# Reading an antibody interface on a DUF2141 protein, substitution by substitution

The target is a DUF2141 domain-containing protein from Sphingomonadales, and the binder is an antibody Fv with a VH and a VL chain, each numbered sequentially.

Target sequence: MALAAPGDDGVTVTVAVSGLRNTKGLIRACLTTKPATFPECDKDPQSLRLSVPAQSGPALVFRHVAPGTYAVSLFHDENGNGRLDKTMGIPSEGYGFSRDAPVHFGPPKFDAAKVSIGSSDMTLAIKLRYIL

Starting design, VH and VL: VH: EVQLQESGPGLVQPSQSLSITCTVSGFSLSSSVIHWVRQSPGKGLEWLGVIYPDGEKLYNAAFISRLSISKDNSKSQVFFKMNSLQTNDTAIYFCVRNRGRDDEPDYWGQGTLVTVSA VL: DVLMTQTPLSLPVSLGDQASISCRSSQTLLYSDGSNDLEWYLQKPGQSPKLLIYKVSNRLSGVPDRFSGSGSGTDFTLKISRVEAADLGVYYCFQDGFFHFTFGGGTKLEIK

A model of the two together, with the target as the first chain:
């Protein structure tokens, strides 16, 4: 049961993950308000970051999220090394973005991924994609 | 034993289309990522696009209006087509297999020279 | 887009000299774990480019230890301690981003 955060305490944002190809390692997600660092929001020191085991059909629960405009970046860290591995621009592990922001012409744009977080708790469904 | 080989027309006239075939061996296209890159005196090495194992593609935005990449997994061939060539499209065109890990080589074909001349 | 600027464009040397090639990116390549996805390629005459160094300083198997890479953020350097004839050609730096990558403009290492 999700509990709503009262008043100035922010809200709960749940990232519901689907499309896992296996249950190895971790699912890692971050929320950022900064377009300049998206989709690599680990470069934003103010980003909210969580990791959960992939084994449990994962939901990542961000509590006390202040109202604002955010984008979500998530990845399946199968080997546990803390990064989304890539070579020649191509991720070798699963990835996903809020609103399924497209990557047809390079990295996803913040504007295509952005979601408004207001006074009510919310759930964002993100499907992982695997190229390799 | 991994090999890629480009086969193209050599000489093309302006406004015509370019077709290049990349024939691969020693690996399966159904599990591989293939990039197209060209090299010209004016612009050096330019990434053009990529085709994924499942057949999805990503193109450099500067080329999206005139570039098409496709493949036939059973024939071990990747196809590159670019329309409306001009003289500044003169380049060596490469197909490149994406490497699986950071500490492995990527594999490049030898390249095929395409000259666009009136 | 991330722009990669190499200097010099041409580097004439005598065999046995040290060579130093600079690469600057228009955006930081530094990740939170301290790594940078910056690579160096060599293209010898008549050949396709070949990867030499990945993640700034890691030599690919078979690359001699006279090649060394360094740098972080936006500024990177490739050094060749004693240039041999087999080292001649064009050197490219390369940034590896998500769903895109960019080569530098190249530095031609050639005999004086």
């Amino acid at each position: 049961m999700a509990l709503a955060a009262p008043g100035d305490d922010g809200v709960t944002v749940t990232v519901a993950v689907s499309g896992l190809r296996n249950t190895k390692g971790l699912i890692r997600a971050c929320l950022t308000t900064k377009p300049a660092t998206f989709p690599e929001c680990d470069k934003d020191p103010q980003s909210l970051r969580l990791s959960v085991p992939a084994q449990s059909g994962p939901a990542l629960v961000f509590r006390h999220v202040a109202p604002g405009t955010y984008a979500v970046s998530l990845f399946h860290d199968e080997n546990g090394n803390g990064r989304l591995d890539k070579t020649m621009g191509i991720p070798s592990e699963g990835y996903g973005f809020s609103r399924d922001a497209p990557v047809h012409f390079g990295p996803p744009k913040f504007d295509a991924a952005k979601v408004s977080i207001g006074s009510s708790d919310m759930t964002l469904a993100i499907k992982l994609r695997y190229i390799l | 034993e991994v090999q890629l080989q480009e086969s193209g027309p050599g000489l093309v006239q302006p406004s015509q289309s370019l077709s290049i075939t990349c024939t691969v061996s020693g690996f399966s296209l159904s599990s591989s990522v293939i990039h197209w890159v060209r090299q010209s005196p004016g612009k050096g090495l330019e990434w053009l696009g990529v085709i994924y194992p499942d057949g999805e593609k990503l193109y450099n935005a500067a080329f999206i209006s005139r570039l098409s990449i496709s493949k036939d997994n059973s024939k071990s061939q990747v196809f590159f087509k670019m329309n409306s060539l001009q003289t500044n499209d003169t380049a060596i065109y490469f197909c490149v297999r994406n490497r699986g890990r950071d500490d492995e080589p990527d594999y490049w074909g030898q390249g095929t020279l395409v000259t666009v001349s009136a | 887009d991330v722009l990669m600027t190499q200097t010099p464009l041409s580097l004439p040397v005598s065999l046995g000299d040290q060579a130093s090639i600079s690469c600057r990116s228009s955006q930081t390549l530094l990740y939170s774990d301290g790594s940078n996805d910056l690579e160096w390629y060599l293209q010898k005459p008549g050949q396709s480019p070949k990867l030499l160094i990945y993640k700034v300083s890691n030599r690919l198997s078979g690359v001699p230890d006279r090649f060394s890479g360094s740098g972080s953020g936006t500024d990177f350097t490739l050094k060749i301690s004693r240039v041999e004839a087999a080292d001649l050609g064009v050197y490219y730096c390369f940034q590896d981003g998500f769903f895109h990558f960019t080569f530098g403009g190249g530095t031609k290492l050639e005999i004086k």

Everything below, structures and outcomes alike, is the computed output of a structure prediction model, and no experiment has checked it.

## VH V50I/N98R with VL L30F/F101E

The starting design is the first baseline. In VH, Val50 packs against the target's Ile90, while Asn98 uses its side chain to hydrogen-bond with Thr87 and also touches Ile90. In VL, Leu30 only grazes Lys43, and Phe101 rests on Met88. What happens when all four substitutions are made together?

Result: The mutant scores far below the baseline, which stays in place. The model finds no reliable placement for it, so there are no new contacts to read. One inference is that Glu101 sets a charge against nonpolar Met88, but four simultaneous changes cannot be separated.

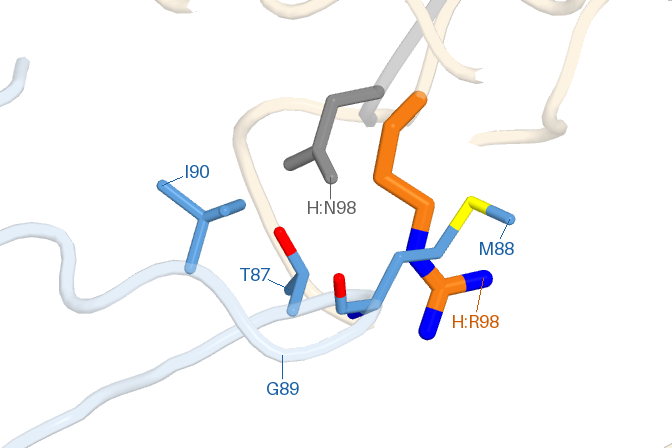
VH N98R, laid onto the earlier design's pose, with the target's Thr87, Met88, Gly89 and Ile90; the old side chain is gray, the new one orange and the target blue. The close-ups each come from a single predicted structure, whose polar contacts are dashed; the discussion ignores those that don't recur across predictions.

## VH Y59S with VL F101A

VH Tyr59 sits at the edge of the interface, lightly touching the target's His104 and Phe105. VL Phe101 packs on Met88. Both side chains are now cut down, to serine and alanine. How does the mutant compare with the same baseline?

Result: It is predicted to be very harmful, and the baseline is kept. Again the binder has no dependable position on the target. Alanine offers Met88 much less nonpolar surface than phenylalanine, which may contribute, though Y59S could matter as well.

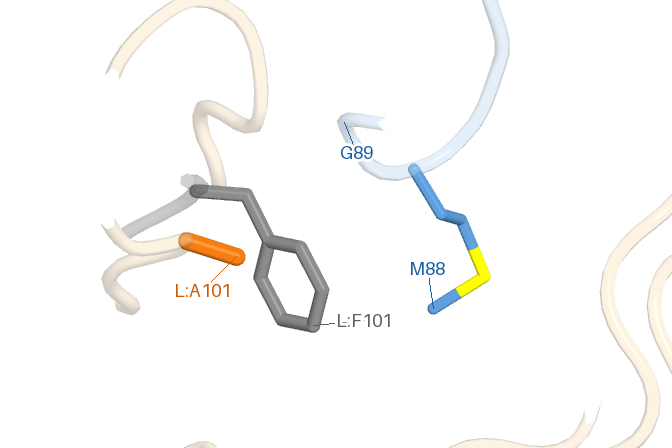
VL F101A, laid onto the earlier design's pose, with the target's Met88 and Gly89.

## VL S32T/D96S

VL Ser32 hydrogen-bonds with the target's Asp42. VL Asp96 is busier: its backbone hydrogen-bonds to Lys86, its side chain hydrogen-bonds to the backbone of Met88 and Gly89, and it packs on Lys86, Thr87 and Met88. Can threonine and serine stand in for them?

Result: The mutant is expected to be a much weaker binder, so the baseline does not change. No trustworthy interface is modelled. Ser96 is smaller and uncharged, so it may fail to replace the aspartate beside Lys86; the share owed to S32T is unknown.

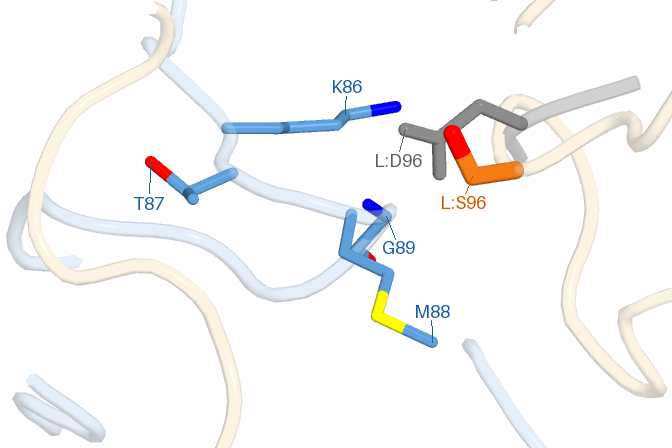
VL D96S with the target's Lys86, Thr87, Met88 and Gly89.

## VL Y31K/F98T

VL Tyr31 hydrogen-bonds with the target's Glu40 and Lys86 and packs on Glu40, Lys43 and Arg83. VL Phe98 lies against Glu40, Leu84 and Lys86. Does lysine at 31, with threonine at 98, serve as well?

Result: This mutant lands far below the baseline and is dropped. The model cannot say where it would sit. Lys31 could pair with Glu40, but it also adds a positive charge near Lys43, Arg83 and Lys86, and that repulsion is a reasonable suspect. Thr98, smaller than phenylalanine, may share the blame.

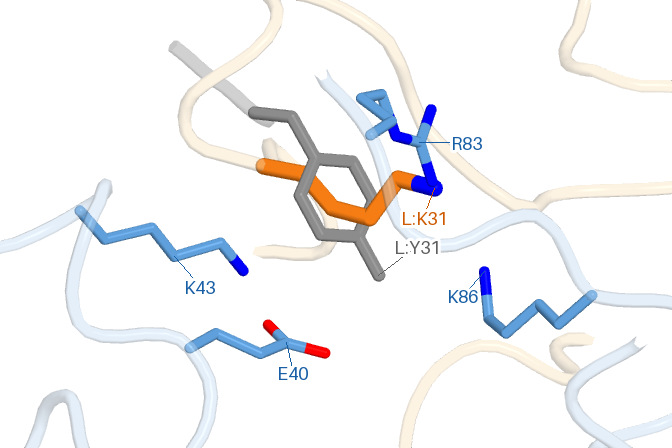
VL Y31K, laid onto the earlier design's pose, with the target's Glu40, Lys43, Arg83 and Lys86.

## VH N98D with VL F98I

Two different positions share the number 98. VH Asn98 hydrogen-bonds with the target's Thr87 and touches Ile90; VL Phe98 packs on Glu40, Leu84 and Lys86. Aspartate is close to asparagine in size but charged, and isoleucine is nonpolar but not aromatic. Is the pair tolerated?

Result: The prediction is strongly unfavorable, and the baseline survives. No firm pose emerges. Since isoleucine keeps the nonpolar character of VL 98, the new charge at VH 98 looks the likelier problem, but this mutant alone cannot prove it.

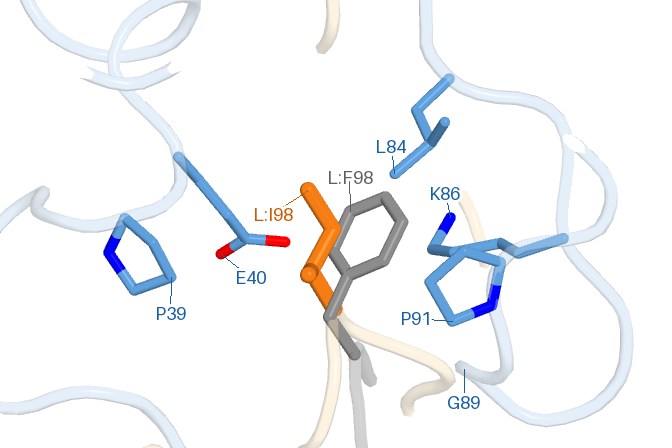
VL F98I with the target's Pro39, Glu40, Leu84, Lys86, Gly89 and Pro91.

## VL Y31H/D33K

VL Tyr31 returns, with its hydrogen bonds to the target's Glu40 and Lys86. Its near neighbor Asp33 packs on Arg83, an acid beside a base. What do histidine at 31 and lysine at 33 do?

Result: The mutant scores far below the baseline, which is retained, and its placement is left undetermined. D33K reverses the charge facing Arg83, so repulsion there is a plausible cause. Whether Y31H alone would be tolerated remains open.

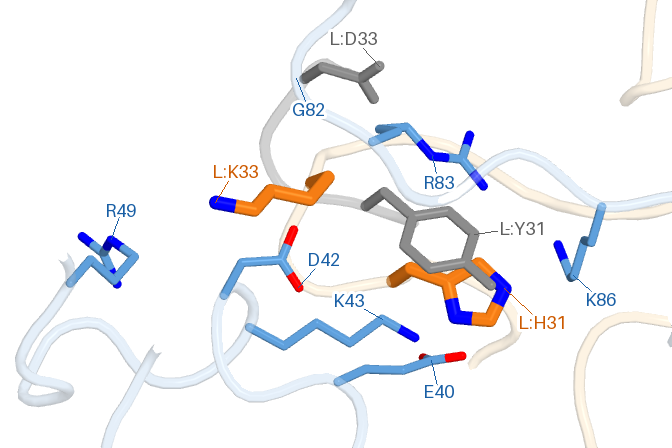
VL Y31H/D33K, laid onto the earlier design's pose, with the target's Glu40, Asp42, Lys43, Arg49, Gly82, Arg83 and Lys86.

## VH R101Y with VL S35Q

VH Arg101 makes only slight contact with the target's Thr87. VL Ser35 is small and hydrogen-bonds with Arg83. Tyrosine replaces the first and glutamine the second. Which way does the prediction go?

Result: It is predicted to be very harmful, and neither substitution is carried forward. With no settled pose, the contacts cannot explain why. Glutamine can still hydrogen-bond but is bulkier than serine, so crowding near Arg83 is one possibility.

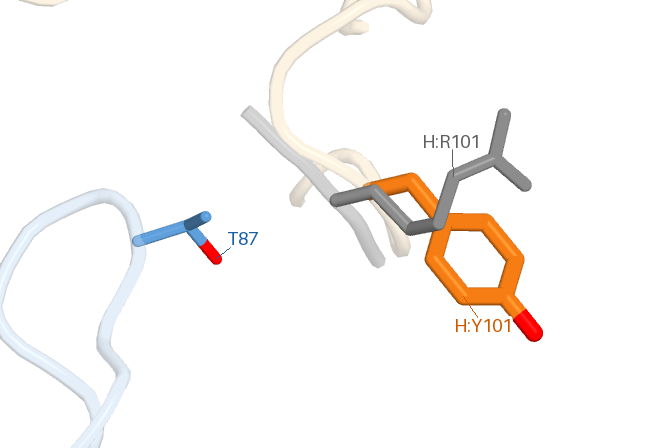
VH R101Y, laid onto the earlier design's pose, with the target's Thr87.

## VL Y31L/D37S

VL Asp37 forms salt bridges with the target's Arg83 and Lys86, while VL Tyr31 contacts Glu40, Lys43, Arg83 and Lys86. Leucine at 31 is nonpolar, and serine at 37 is neutral. How much does the interface depend on what they replace?

Result: The mutant is expected to be a far weaker binder, and the baseline holds. The model does not commit to a binding position. Losing the negative charge that faces two positive target residues is a likely factor, alongside the loss of tyrosine's hydrogen bonding.

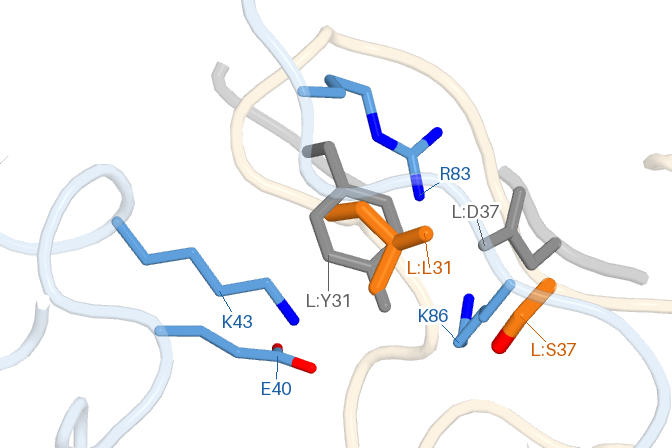
VL Y31L/D37S, laid onto the earlier design's pose, with the target's Glu40, Lys43, Arg83 and Lys86.

## VL S32R/D96E

At VL 32, arginine replaces the serine that hydrogen-bonds with the target's Asp42. At VL 96, glutamate keeps the charge of the aspartate that contacts Lys86, Thr87, Met88 and Gly89, but is longer. Does keeping the acid preserve the design?

Result: No; the mutant falls far below the baseline and is discarded, without a convincing pose. Arg32 should attract Asp42, so charge does not readily explain the outcome. The extra length of Glu96 in a closely contacted spot is a tentative reason.

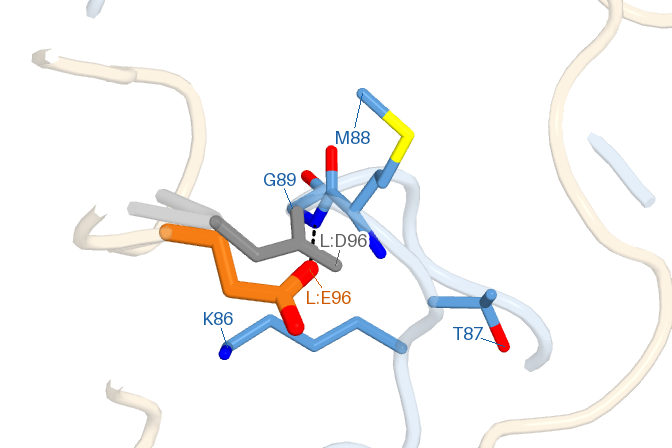
VL D96E with the target's Lys86, Thr87, Met88 and Gly89.

## VH L58G/V96P with VL S32K/S35V

VH Leu58 packs on the target's His104 and Phe105, and VH Val96 on Met88. VL Ser32 hydrogen-bonds with Asp42, and VL Ser35 with Arg83. Where does replacing all four leave the design?

Result: Far below the baseline, which is unchanged. The modelled complex is too uncertain to give contacts. Gly58 has no side chain to cover Phe105, and the side chain of Val35 cannot hydrogen-bond with Arg83; either loss could matter, and the mutant does not rank them.

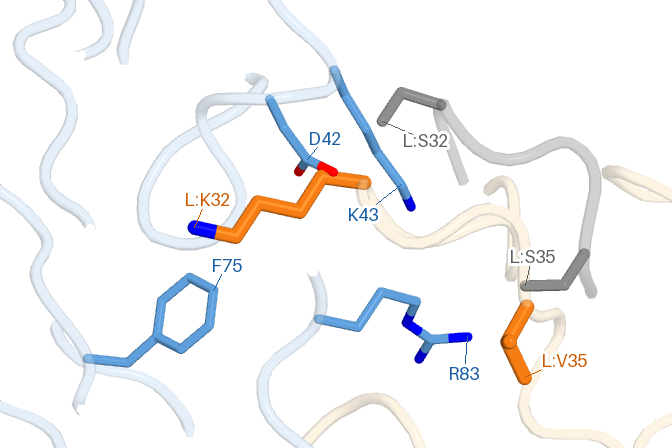
VL S32K/S35V, laid onto the earlier design's pose, with the target's Asp42, Lys43, Phe75 and Arg83.

## VH Y52K/V96S with VL F98I/H100M

VH Tyr52 packs on the target's Ile90 and Ile131, and VH Val96 on Met88. VL Phe98 covers Glu40, Leu84 and Lys86, and VL His100 sits on Pro107. Is the combination helpful, harmless or harmful?

Result: It is predicted to be helpful, scoring above the baseline. All four substitutions are carried forward in the new baseline. Ile98 keeps its predecessor's contacts, adds Pro39, and gains a backbone hydrogen bond to Glu40. Met100 stays on Pro107, and unchanged VL Phe99 now reaches Ile131. There are losses too: Lys52 keeps only Ile131, Ser96 has no lasting contact, and VH Asp106 leaves Met88. Ile98's nonpolar fit may help, but the credit belongs to the group.

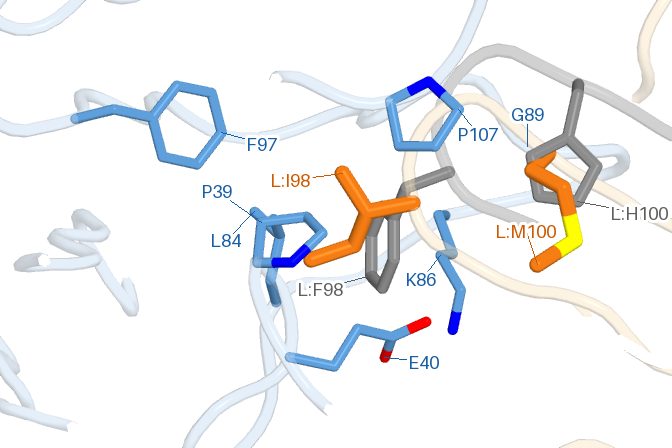
VL F98I/H100M with the target's Pro39, Glu40, Leu84, Lys86, Gly89, Phe97 and Pro107.

## VH V33L with VL Y31R/S32H/I98D

In the new baseline, VH Val33 packs on the target's Ile90. VL Tyr31 hydrogen-bonds with Glu40 and packs on Glu40, Asp42, Lys43 and Arg83; VL Ser32 lightly touches Asp42; and VL Ile98 lies on Pro39, Glu40, Leu84 and Lys86. Do these four substitutions improve on it?

Result: The mutant scores far below the baseline, so none is kept. Its position on the target is unresolved. Asp98 puts a negative charge where a nonpolar side chain met Leu84, and close to Glu40, which is a plausible but unisolated cause.

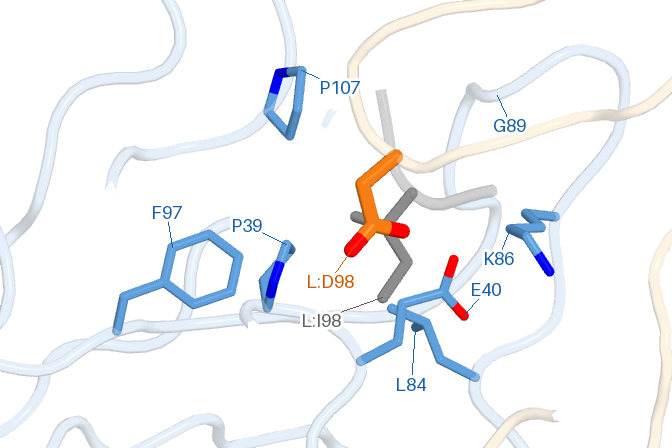
VL I98D, laid onto the earlier design's pose, with the target's Pro39, Glu40, Leu84, Lys86, Gly89, Phe97 and Pro107.

## VH R99K with VL F101V

VH Arg99 packs on the target's Thr87 and hydrogen-bonds to it through its backbone. VL Phe101 packs on Met88. Lysine keeps the positive charge at 99; valine is a smaller nonpolar residue at 101. What is the effect?

Result: The mutant is expected to be a stronger binder than the baseline, and both substitutions are carried forward. Val101 still packs on Met88, and VH Val50 now contacts Ile90. Yet Lys99 leaves Thr87 and only skims Leu132, VH Asn98 loses its hydrogen bonds to Thr87, and VH Leu58 loses His104. Val101 may simply be a sufficient nonpolar partner for Met88; the contacts do not otherwise account for the gain.

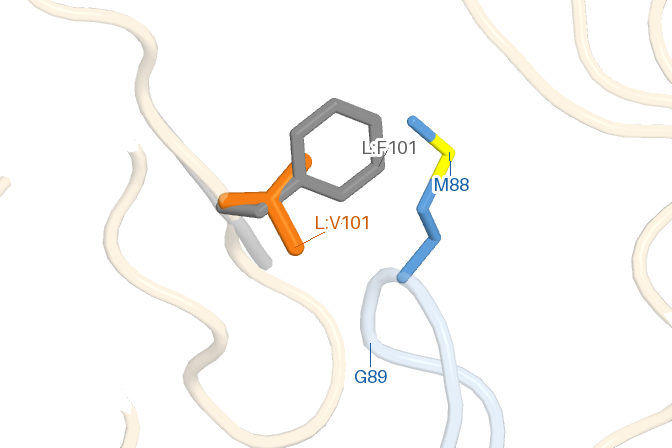
VL F101V with the target's Met88 and Gly89.

## VH Y59S with VL Y31M/G97E/V101M

VH Tyr59 now packs on the target's Phe105 and shares a backbone-to-backbone hydrogen bond with it. VL Tyr31 holds Glu40 and its neighbors, VL Gly97 barely meets Glu40, Lys86 and Gly89, and VL Val101 packs on Met88. Can all four be replaced?

Result: The mutant is predicted to be very harmful and the baseline remains. Here contacts are modelled. Ser59 only brushes His104 and Phe105, Met31 keeps just Asp42, Glu97 packs on Glu40, and Met101 stays on Met88. VH Trp108, VL Ser32 and VL Phe99 each lose a contact as well. Methionine's side chain lacks tyrosine's hydroxyl, which may explain the lost hydrogen bond to Glu40.

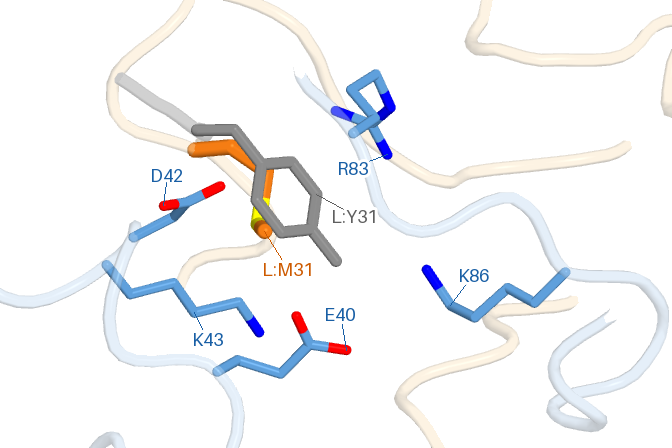
VL Y31M with the target's Glu40, Asp42, Lys43, Arg83 and Lys86.

## VH L58F/N98Q/G100K with VL I98Q

VH Leu58 packs on the target's Val103, Phe105 and Gly106, VH Asn98 on Thr87 and Met88, and VH Gly100 scarcely meets Thr87. VL Ile98 covers Glu40, Leu84 and Lys86, with a backbone hydrogen bond to Glu40. How does the mutant fare?

Result: It scores far below the baseline and is rejected. The whole pose shifts. Phe58 moves to Phe105, Tyr130 and Ile131, VH Gln98 to Leu132, and VL Gln98 to Phe75, though its backbone still hydrogen-bonds to Glu40 and now Lys86. Lys100 finds no stable partner, and VH Val33, His35 and Val50 lose their contacts with Ile90 or Met88. Polar Gln98 in place of isoleucine may weaken the VL side, but the shift has no single assignable cause.

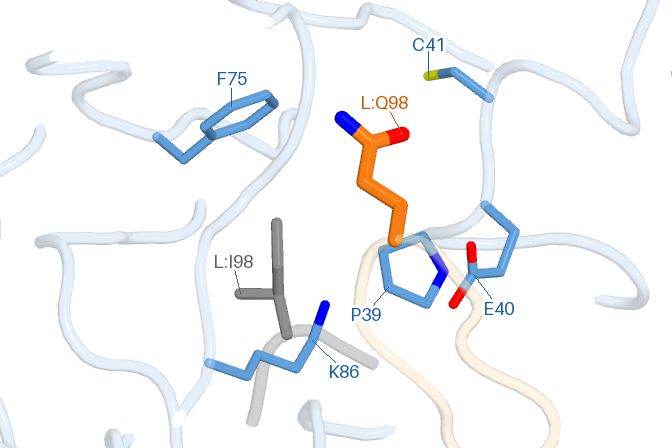
VL I98Q, with the old binder laid onto the new pose, and the target's Pro39, Glu40, Cys41, Phe75 and Lys86.

## VL D33N/S35N/G97D/I98K

All four substitutions lie in VL. Asp33 packs on the target's Arg83, Ser35 hydrogen-bonds with Arg83, Gly97 is at the fringe of Glu40, Lys86 and Gly89, and Ile98 packs on Glu40, Leu84 and Lys86. Is the changed surface better suited?

Result: The mutant is expected to be a far weaker binder, and the baseline stands. No pose is reliable enough to interpret. Asn33 gives up a negative charge beside Arg83 while Lys98 adds a positive one near Lys86, so less favorable charge pairing is a fair inference.

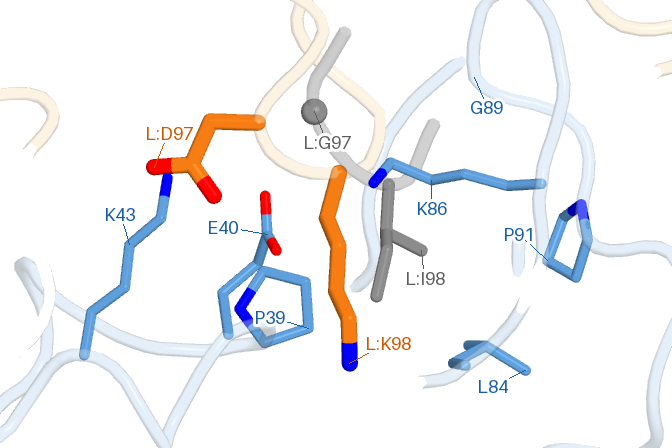
VL I98K/G97D, laid onto the earlier design's pose, with the target's Pro39, Glu40, Lys43, Leu84, Lys86, Gly89 and Pro91.

## VH H35Y/L58Y

VH His35 packs on the target's Met88, and VH Leu58 on Val103, Phe105 and Gly106. Tyrosine replaces both, bringing more aromatic surface and a hydroxyl group. Does that add up to a better binder?

Result: The mutant scores below the baseline, by a plain margin rather than a large one, and is not adopted. Tyr35 gains a hydrogen bond to the backbone of Thr87 and packs on Met88 and Ile90. Tyr58 touches Ile90, Val103 and Ile131 but leaves Phe105 and Gly106. VH Tyr59 and Trp108 also lose their packing on Phe105 and Met88. The larger side chains may displace these neighbors, so new contacts need not mean a net gain.

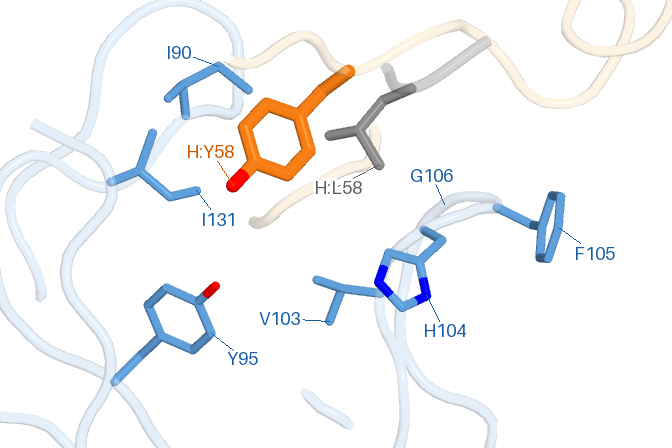
VH L58Y with the target's Ile90, Tyr95, Val103, His104, Phe105, Gly106 and Ile131.

## The final design

The best design is the baseline that came from VH R99K with VL F101V. It differs from the start by VH Y52K/V96S/R99K and VL F98I/H100M/F101V, and is predicted to be far better than the start.

Final design, VH and VL: VH: EVQLQESGPGLVQPSQSLSITCTVSGFSLSSSVIHWVRQSPGKGLEWLGVIKPDGEKLYNAAFISRLSISKDNSKSQVFFKMNSLQTNDTAIYFCSRNKGRDDEPDYWGQGTLVTVSA VL: DVLMTQTPLSLPVSLGDQASISCRSSQTLLYSDGSNDLEWYLQKPGQSPKLLIYKVSNRLSGVPDRFSGSGSGTDFTLKISRVEAADLGVYYCFQDGIFMVTFGGGTKLEIK

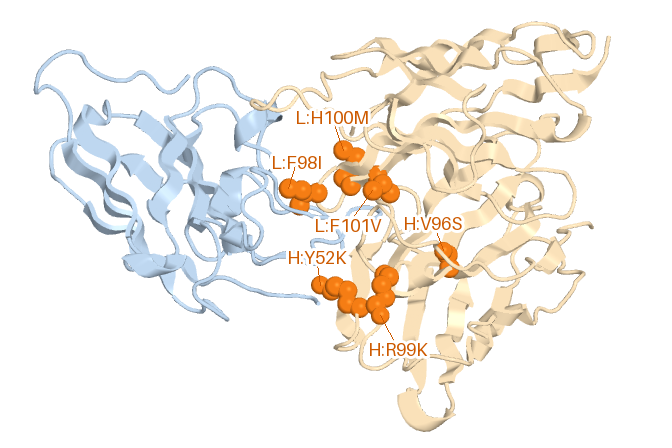
The whole final complex, with the target pale blue, the binder pale orange and the side chains that differ from the start shown as orange spheres.

## What this target wants from a binder

The predictions favor a VL that meets the target's basic patch with acids and small polar residues. Asp33 and Asp37 face Arg83, with Asp37 also pairing with Lys86, and Asp96 hydrogen-bonds around Met88 and Gly89. Neither serine nor glutamate replaces Asp96 successfully in the mutants tried. Ser32 and Ser35 serve Asp42 and Arg83, and every mutant that changes them does badly. Tyr31 looks equally valuable: lysine, histidine, leucine, arginine and methionine all appear only in failing mutants.

Elsewhere the interface favors nonpolar side chains of the right size. VL 98 suits isoleucine, while threonine, aspartate, glutamine and lysine fail in company. VL 101 suits valine against Met88; glutamate, alanine and methionine do not succeed there. In VH, Val33 and Val50 cover Ile90, and Leu58 and Tyr59 cover Phe105. Glycine, phenylalanine and tyrosine all fall short at 58. VH Asn98 is best left alone, since arginine, aspartate and glutamine all accompany losses.

More freedom appears at VH 52, 96 and 99 and at VL 100, where substitutions are part of improved designs. What to avoid is added positive charge near Lys43, Arg83 and Lys86, charge against Met88, and bulk that disturbs packed neighbors. Because every mutant combines substitutions, these are leanings for each position, not proofs.